Swapping side chains on a nanobody against an ArsR family regulator

The surface covered by this nanobody was a mostly helical patch on an ArsR family transcriptional regulator from Nitratidesulfovibrio. It combined the N-terminal helix, two later helical stretches and their neighbouring residues, mixing hydrophobic side chains with histidines and acidic groups.

Target sequence: METKHAVTLFEALSSGTRLELFRLLIRHAPEGLVAGDIARLLGISASNLSFHLKALVHAGLITVEKEGKFLRYRAEIPLMLDLIAYLTSECCSGNPEQCQNFRKASKVVPQVLPENA

Starting nanobody: QVQLVESGGGLVQAGGSLRLSCAASGSISSILLMGWYRQAPGKQRELVATIGSFGGIMYADSVKGRFTISRDNAKNTVYLQMNSLKPEDTAVYYCRHLIFGDDITYRYWGQGTQVTVSS

All structures and outcomes here came from computational prediction, and none was measured in a lab. Numbering is sequential along each chain and follows no antibody scheme. Each trial was compared with the parent sequence, meaning the best design up to that point, and swaps were carried forward only if they improved on it.

1. The first trial was F100→G in the binder's CDR3, where the phenylalanine lay against target K4, H5 and T8. In this binder, the swap sharply reduced predicted binding. The variant could not be placed reliably on the target. Glycine has no side chain to reach the N-terminal helix, and it probably also made the loop floppier.

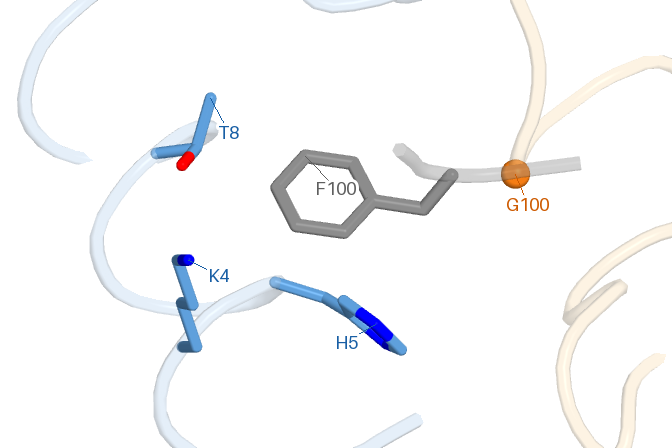
F100→G is overlaid on the parent's pose near target K4, H5 and T8, with the old side chain gray, the new residue orange and the target blue. The close-ups each come from a single predicted structure, whose polar contacts are dashed; only those that persist from model to model count as bonds in the text.

2. Next came L98→F and T105→R, both in CDR3. L98 rested on target E76, while T105 touched target G60 and hydrogen-bonded to the backbone of H58 and A59. So here was the deal with this variant: it was predicted to bind far worse. No dependable binding mode emerged. Crowding from the larger side chains was plausible, but this trial could not separate the swaps.

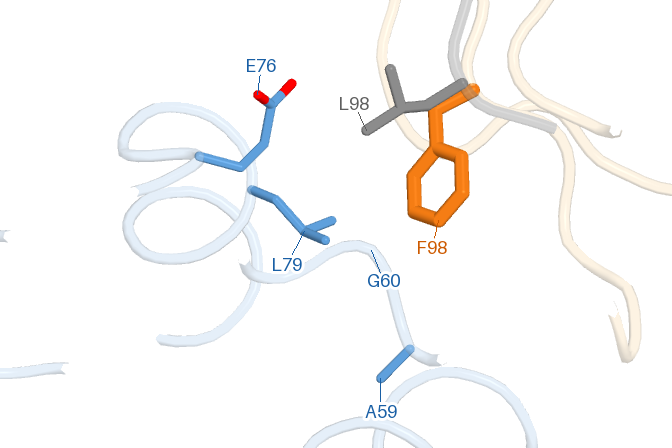
L98→F is shown with target A59, G60, E76 and L79.

3. This trial paired F54→N in CDR2 with D103→H in CDR3. F54 contacted target M1, A85, Y86 and S89, with a backbone hydrogen bond to D82, and D103 formed a salt bridge with target K4. Basically, the pair left predicted binding about where it was. N54 kept the backbone bond, touched target D82 and Y86, and added hydrogen bonds to the M1 and D82 backbones, while H103 only grazed target T8 and H58. The new polar contacts may have offset the losses.

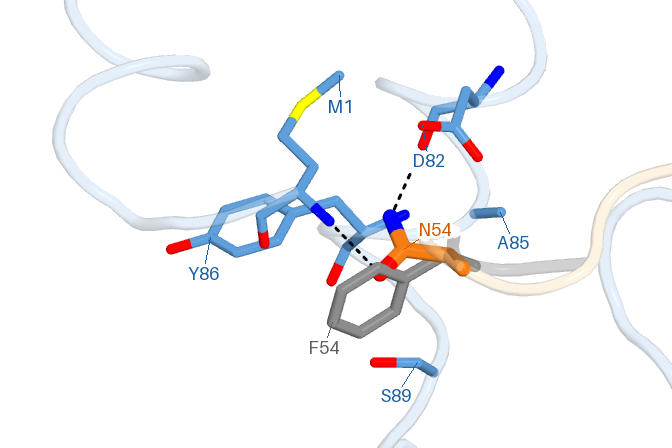
F54→N is shown with target M1, D82, A85, Y86 and S89.

4. G56→L in CDR2 came with F100→R. G56 hardly reached target D82, and F100 lay on the target's N-terminal helix. Applied to this binder, the swaps yielded a tighter predicted binder, which became the parent sequence. L56 settled against target L81, D82 and A85 and bonded to D82 through its backbone. R100 still touched target H5 and T8 and added a hydrogen bond to the H58 backbone. The extra hydrophobic coverage, the arginine's polar reach, or both could have helped.

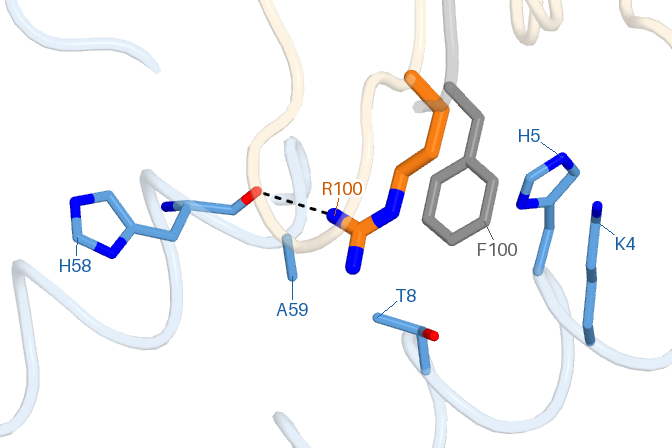
F100→R is shown with target K4, H5, T8, H58 and A59.

5. L56→Q and L98→Y replaced two binder leucines, the first lying on target L81, D82 and A85 and the second on E76. In this binder, they greatly reduced expected binding. With no trustworthy complex to inspect, the candidate explanations were a polar glutamine on a partly greasy patch and an oversized ring beside target E76.

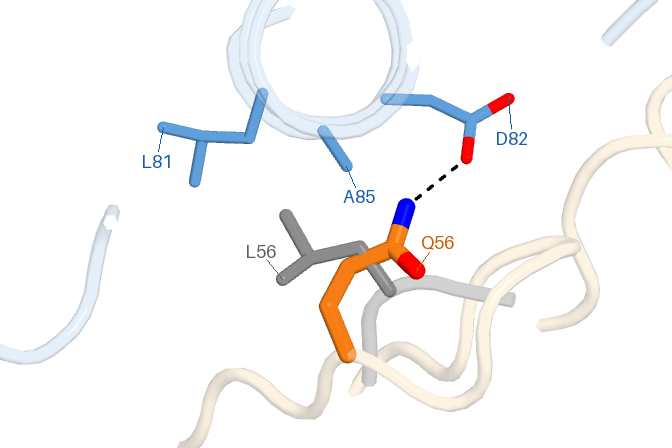
L56→Q is shown with target L81, D82 and A85.

6. G52→Y in CDR2 was combined with I104→K in CDR3. G52 just brushed target D82, and I104 leaned on target H58. The deal with this variant was much poorer predicted binding. Its position on the target was uncertain. Tyrosine may not have fitted the space around the glycine, or lysine may have been a poor substitute for a hydrophobic contact.

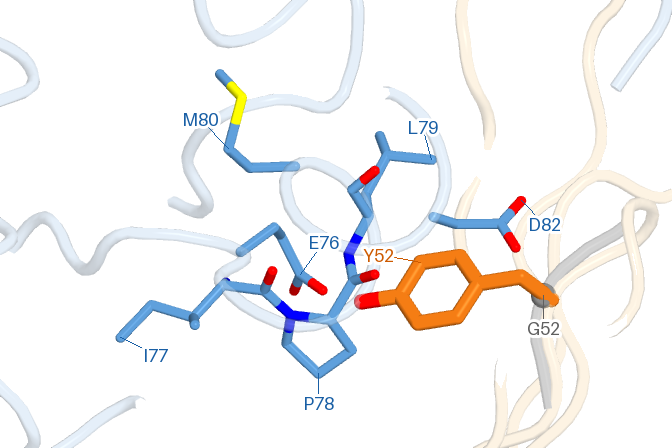
G52→Y is overlaid on the parent's pose near target E76 through M80 and D82.

7. L32→F changed a CDR1 residue that touched target H5. Basically, the swap pushed computed binding neither up nor down. F32 kept that contact and reached target L79, but binder R100 lost its packing against H5, which suggested that the ring mostly traded one contact for another.

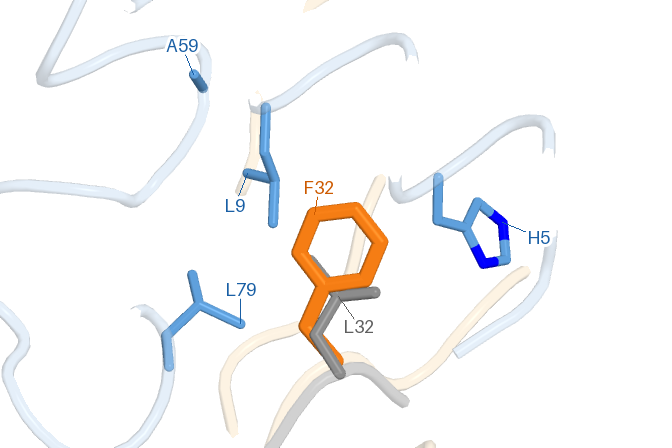
L32→F is shown with target H5, L9, A59 and L79.

8. L32→Y and R100→I altered two binder residues that met target H5, with R100 also contacting target T8 and the H58 backbone. Together they yielded a far looser binder in the prediction, with no credible docked arrangement. Isoleucine could not supply arginine's side-chain hydrogen bond, and tyrosine's hydroxyl might have been awkward to bury, so either could have been responsible.

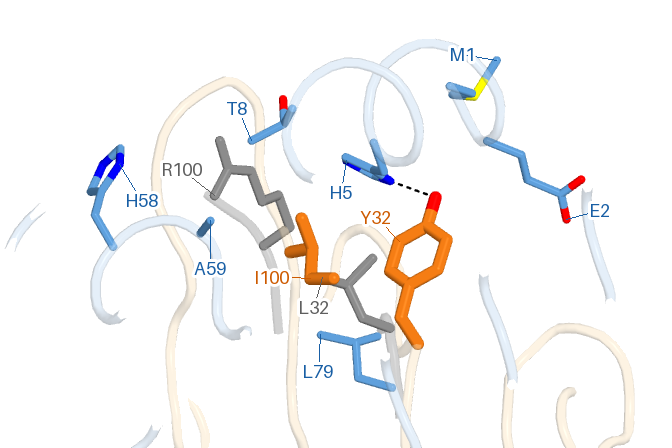
L32→Y and R100→I are shown with target residues including H5, T8, H58 and L79.

9. R107→A shortened a CDR3 side chain that hydrogen-bonded to target T63 and the I62 backbone and also lay against T63. In this binder, the swap boosted predicted binding and joined the parent sequence. A107 made no lasting target contact, and binder S30 and R100 stopped packing against target H5, so the contacts did not explain the gain. Possibly the arginine had cost more to immobilize and strip of water than its bonds repaid.

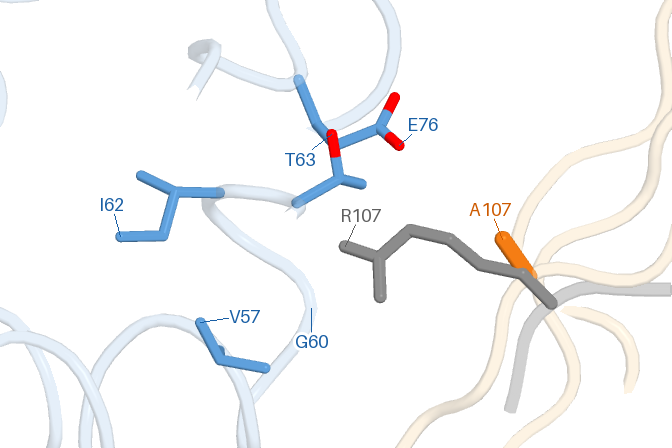
R107→A is shown with target V57, G60, I62, T63 and E76.

10. T50→M and G55→I both fell in CDR2. T50 sat on target P78, and the G55 backbone bonded to target D82. Here was the deal with this pair: modelled binding was far worse. Both contacts survived and I55 reached target A85, although binder L56 lost A85 and binder M58 lost target L81. These modest shifts hardly accounted for the drop. One possibility was that the turn needed a backbone shape that glycine adopts easily and isoleucine resists.

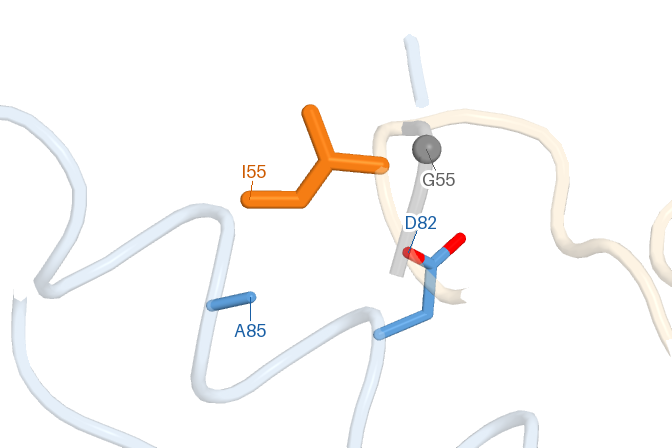
G55→I is shown with target D82 and A85.

11. L33→P in CDR1 went in with I57→V in CDR2. L33 contacted target P78, whereas I57 only skimmed target Q111. Basically, the swaps pushed predicted binding steeply downward. No convincing complex was found. Proline was the likelier culprit, since it restricts the backbone and removes an amide hydrogen, but it was not tested alone.

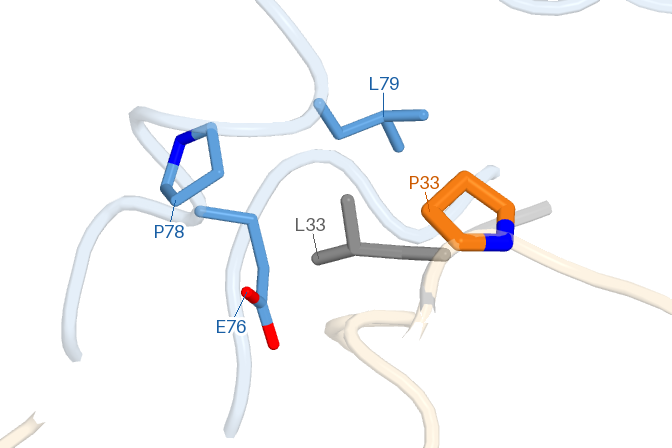
L33→P is overlaid on the parent's pose near target E76, P78 and L79.

12. S53→G and F54→L changed CDR2 neighbours whose backbones bonded to target D82. S53 also hydrogen-bonded to target M1, and F54 covered target M1, A85, Y86 and S89. Applied to the parent sequence, they yielded a looser predicted binder. The D82 bonds remained, but those to M1 vanished, and L54 lay against target E2, D82, L83 and Y86. Extra flexibility or loss of the broad aromatic face may have mattered.

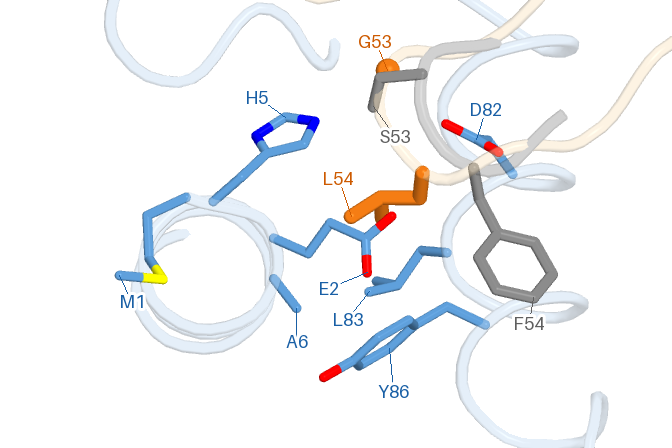
S53→G and F54→L are shown with target residues including M1, E2, D82, L83 and Y86.

13. M58→W replaced a CDR2 methionine lying on target P78 and L81. In this binder, the swap did not appreciably alter predicted binding. W58 had no consistent contact with the target, suggesting that the methionine's packing had contributed little.

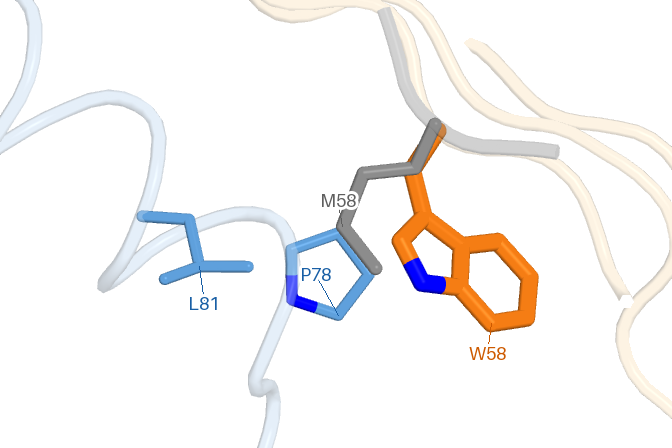
M58→W is shown with target P78 and L81.

14. L33→V trimmed the CDR1 leucine resting on target P78. The deal this time was a variant expected to bind about the same. V33 touched target P78 and L79, and binder L32 also reached L79. A smaller aliphatic side chain apparently did the job equally well.

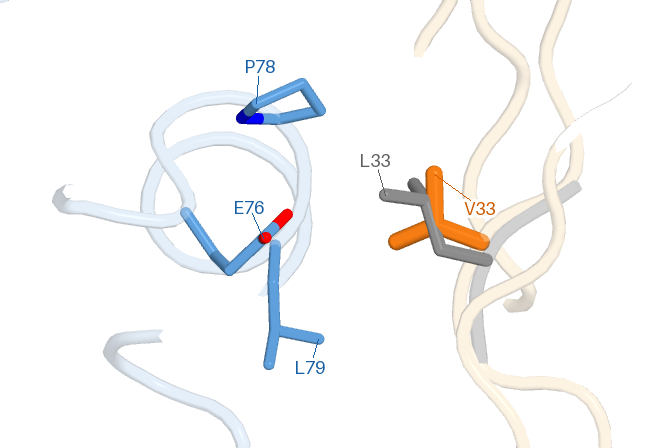
L33→V is shown with target E76, P78 and L79.

15. S30→A in CDR1 accompanied S53→I. S30 hydrogen-bonded to target H5, and S53 to target M1 and D82. Basically, the pair pushed predicted binding upward, and both entered the parent sequence. A30 scarcely met target H5, while I53 packed against it and kept the backbone bond to D82. Binder L32 shifted from target H5 to L79, which binder L33 also reached, and F54 exchanged target M1 and A85 for E2. Hydrophobic packing may have outweighed the lost hydrogen bonds, though neither swap was isolated.

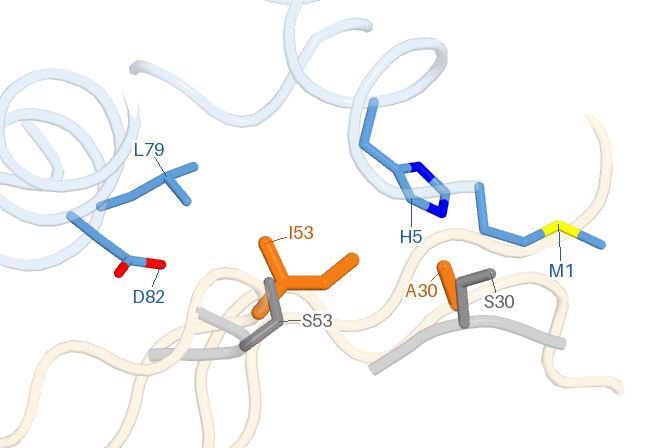
S30→A and S53→I are shown with target M1, H5, L79 and D82.

16. M58→I was paired with Y106→T in CDR3. M58 touched target P78 and L81, and Y106 had no persistent target contact. Applied together, they yielded a tighter computed binder and a new parent sequence. I58 retained only P78, and T106 stayed clear of the target. Binder T105 moved its packing from target G60 to H58, and binder D103 lost a backbone bond to H58. The contacts offered no clear explanation, although CDR3 may have settled into a better shape.

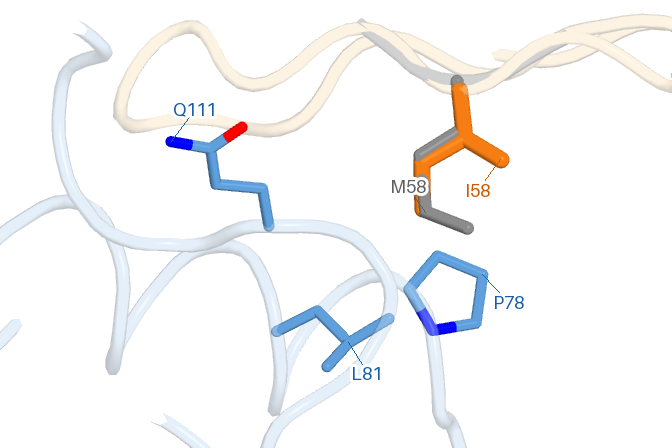
M58→I is shown with target P78, L81 and Q111.

17. L98→F was tried alone, with the leucine now touching target G60 and E76. In this binder, the swap reduced predicted binding. F98 kept both contacts and added target T63, so more contact did not mean a better fit. The ring was probably too bulky or rigid there, consistent with trials 2 and 5.

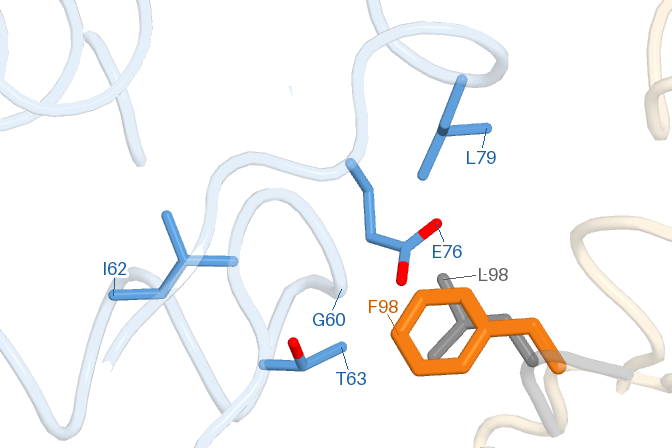
L98→F is shown with target G60, I62, T63, E76 and L79.

The best design came from trial 16 and carried S30→A, S53→I, G56→L, M58→I, F100→R, Y106→T and R107→A. It was predicted to bind far better than the start, with moderate confidence in the modelled interface.

Final nanobody: QVQLVESGGGLVQAGGSLRLSCAASGSISAILLMGWYRQAPGKQRELVATIGIFGLIIYADSVKGRFTISRDNAKNTVYLQMNSLKPEDTAVYYCRHLIRGDDITTAYWGQGTQVTVSS

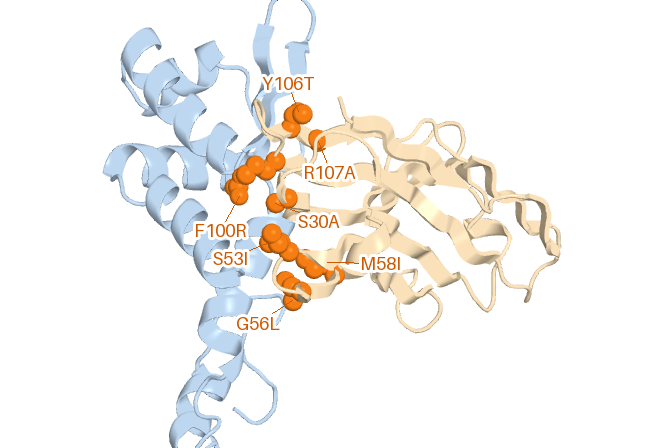
The final complex is shown with the target pale blue, the binder pale orange and side chains that differ from the start as orange spheres.

Against this target, the predictions favored a CDR2 turn whose backbone, from binder positions 53 to 56, hydrogen-bonded to target D82 amid hydrophobic side chains. Binder I53 covered target H5, L56 covered target L81, and F54 lay between the target's N-terminal helix and L83 and Y86, although asparagine was tolerated at 54 in one pair. Target P78 and L79 were covered by binder L32, L33, T50 and I58, and extra bulk at 32 or 58 brought no gain.

In CDR3, the favored design had leucine at 98 against target G60 and E76, beside a salt bridge from binder R96 to E76 that was never varied. A long hydrogen-bond donor at 100 reached target H5 and the A59 backbone, and a small polar threonine at 105 met target H58. At 107, alanine was preferred to arginine despite making no contact.

The clearest things to avoid, according to the predictions, were glycine at binder position 100 and an aromatic ring at 98. Bulky replacements for binder G52 or G55, proline at 33, glutamine at 56 and arginine at 105 also looked risky, but each was seen only alongside a second swap.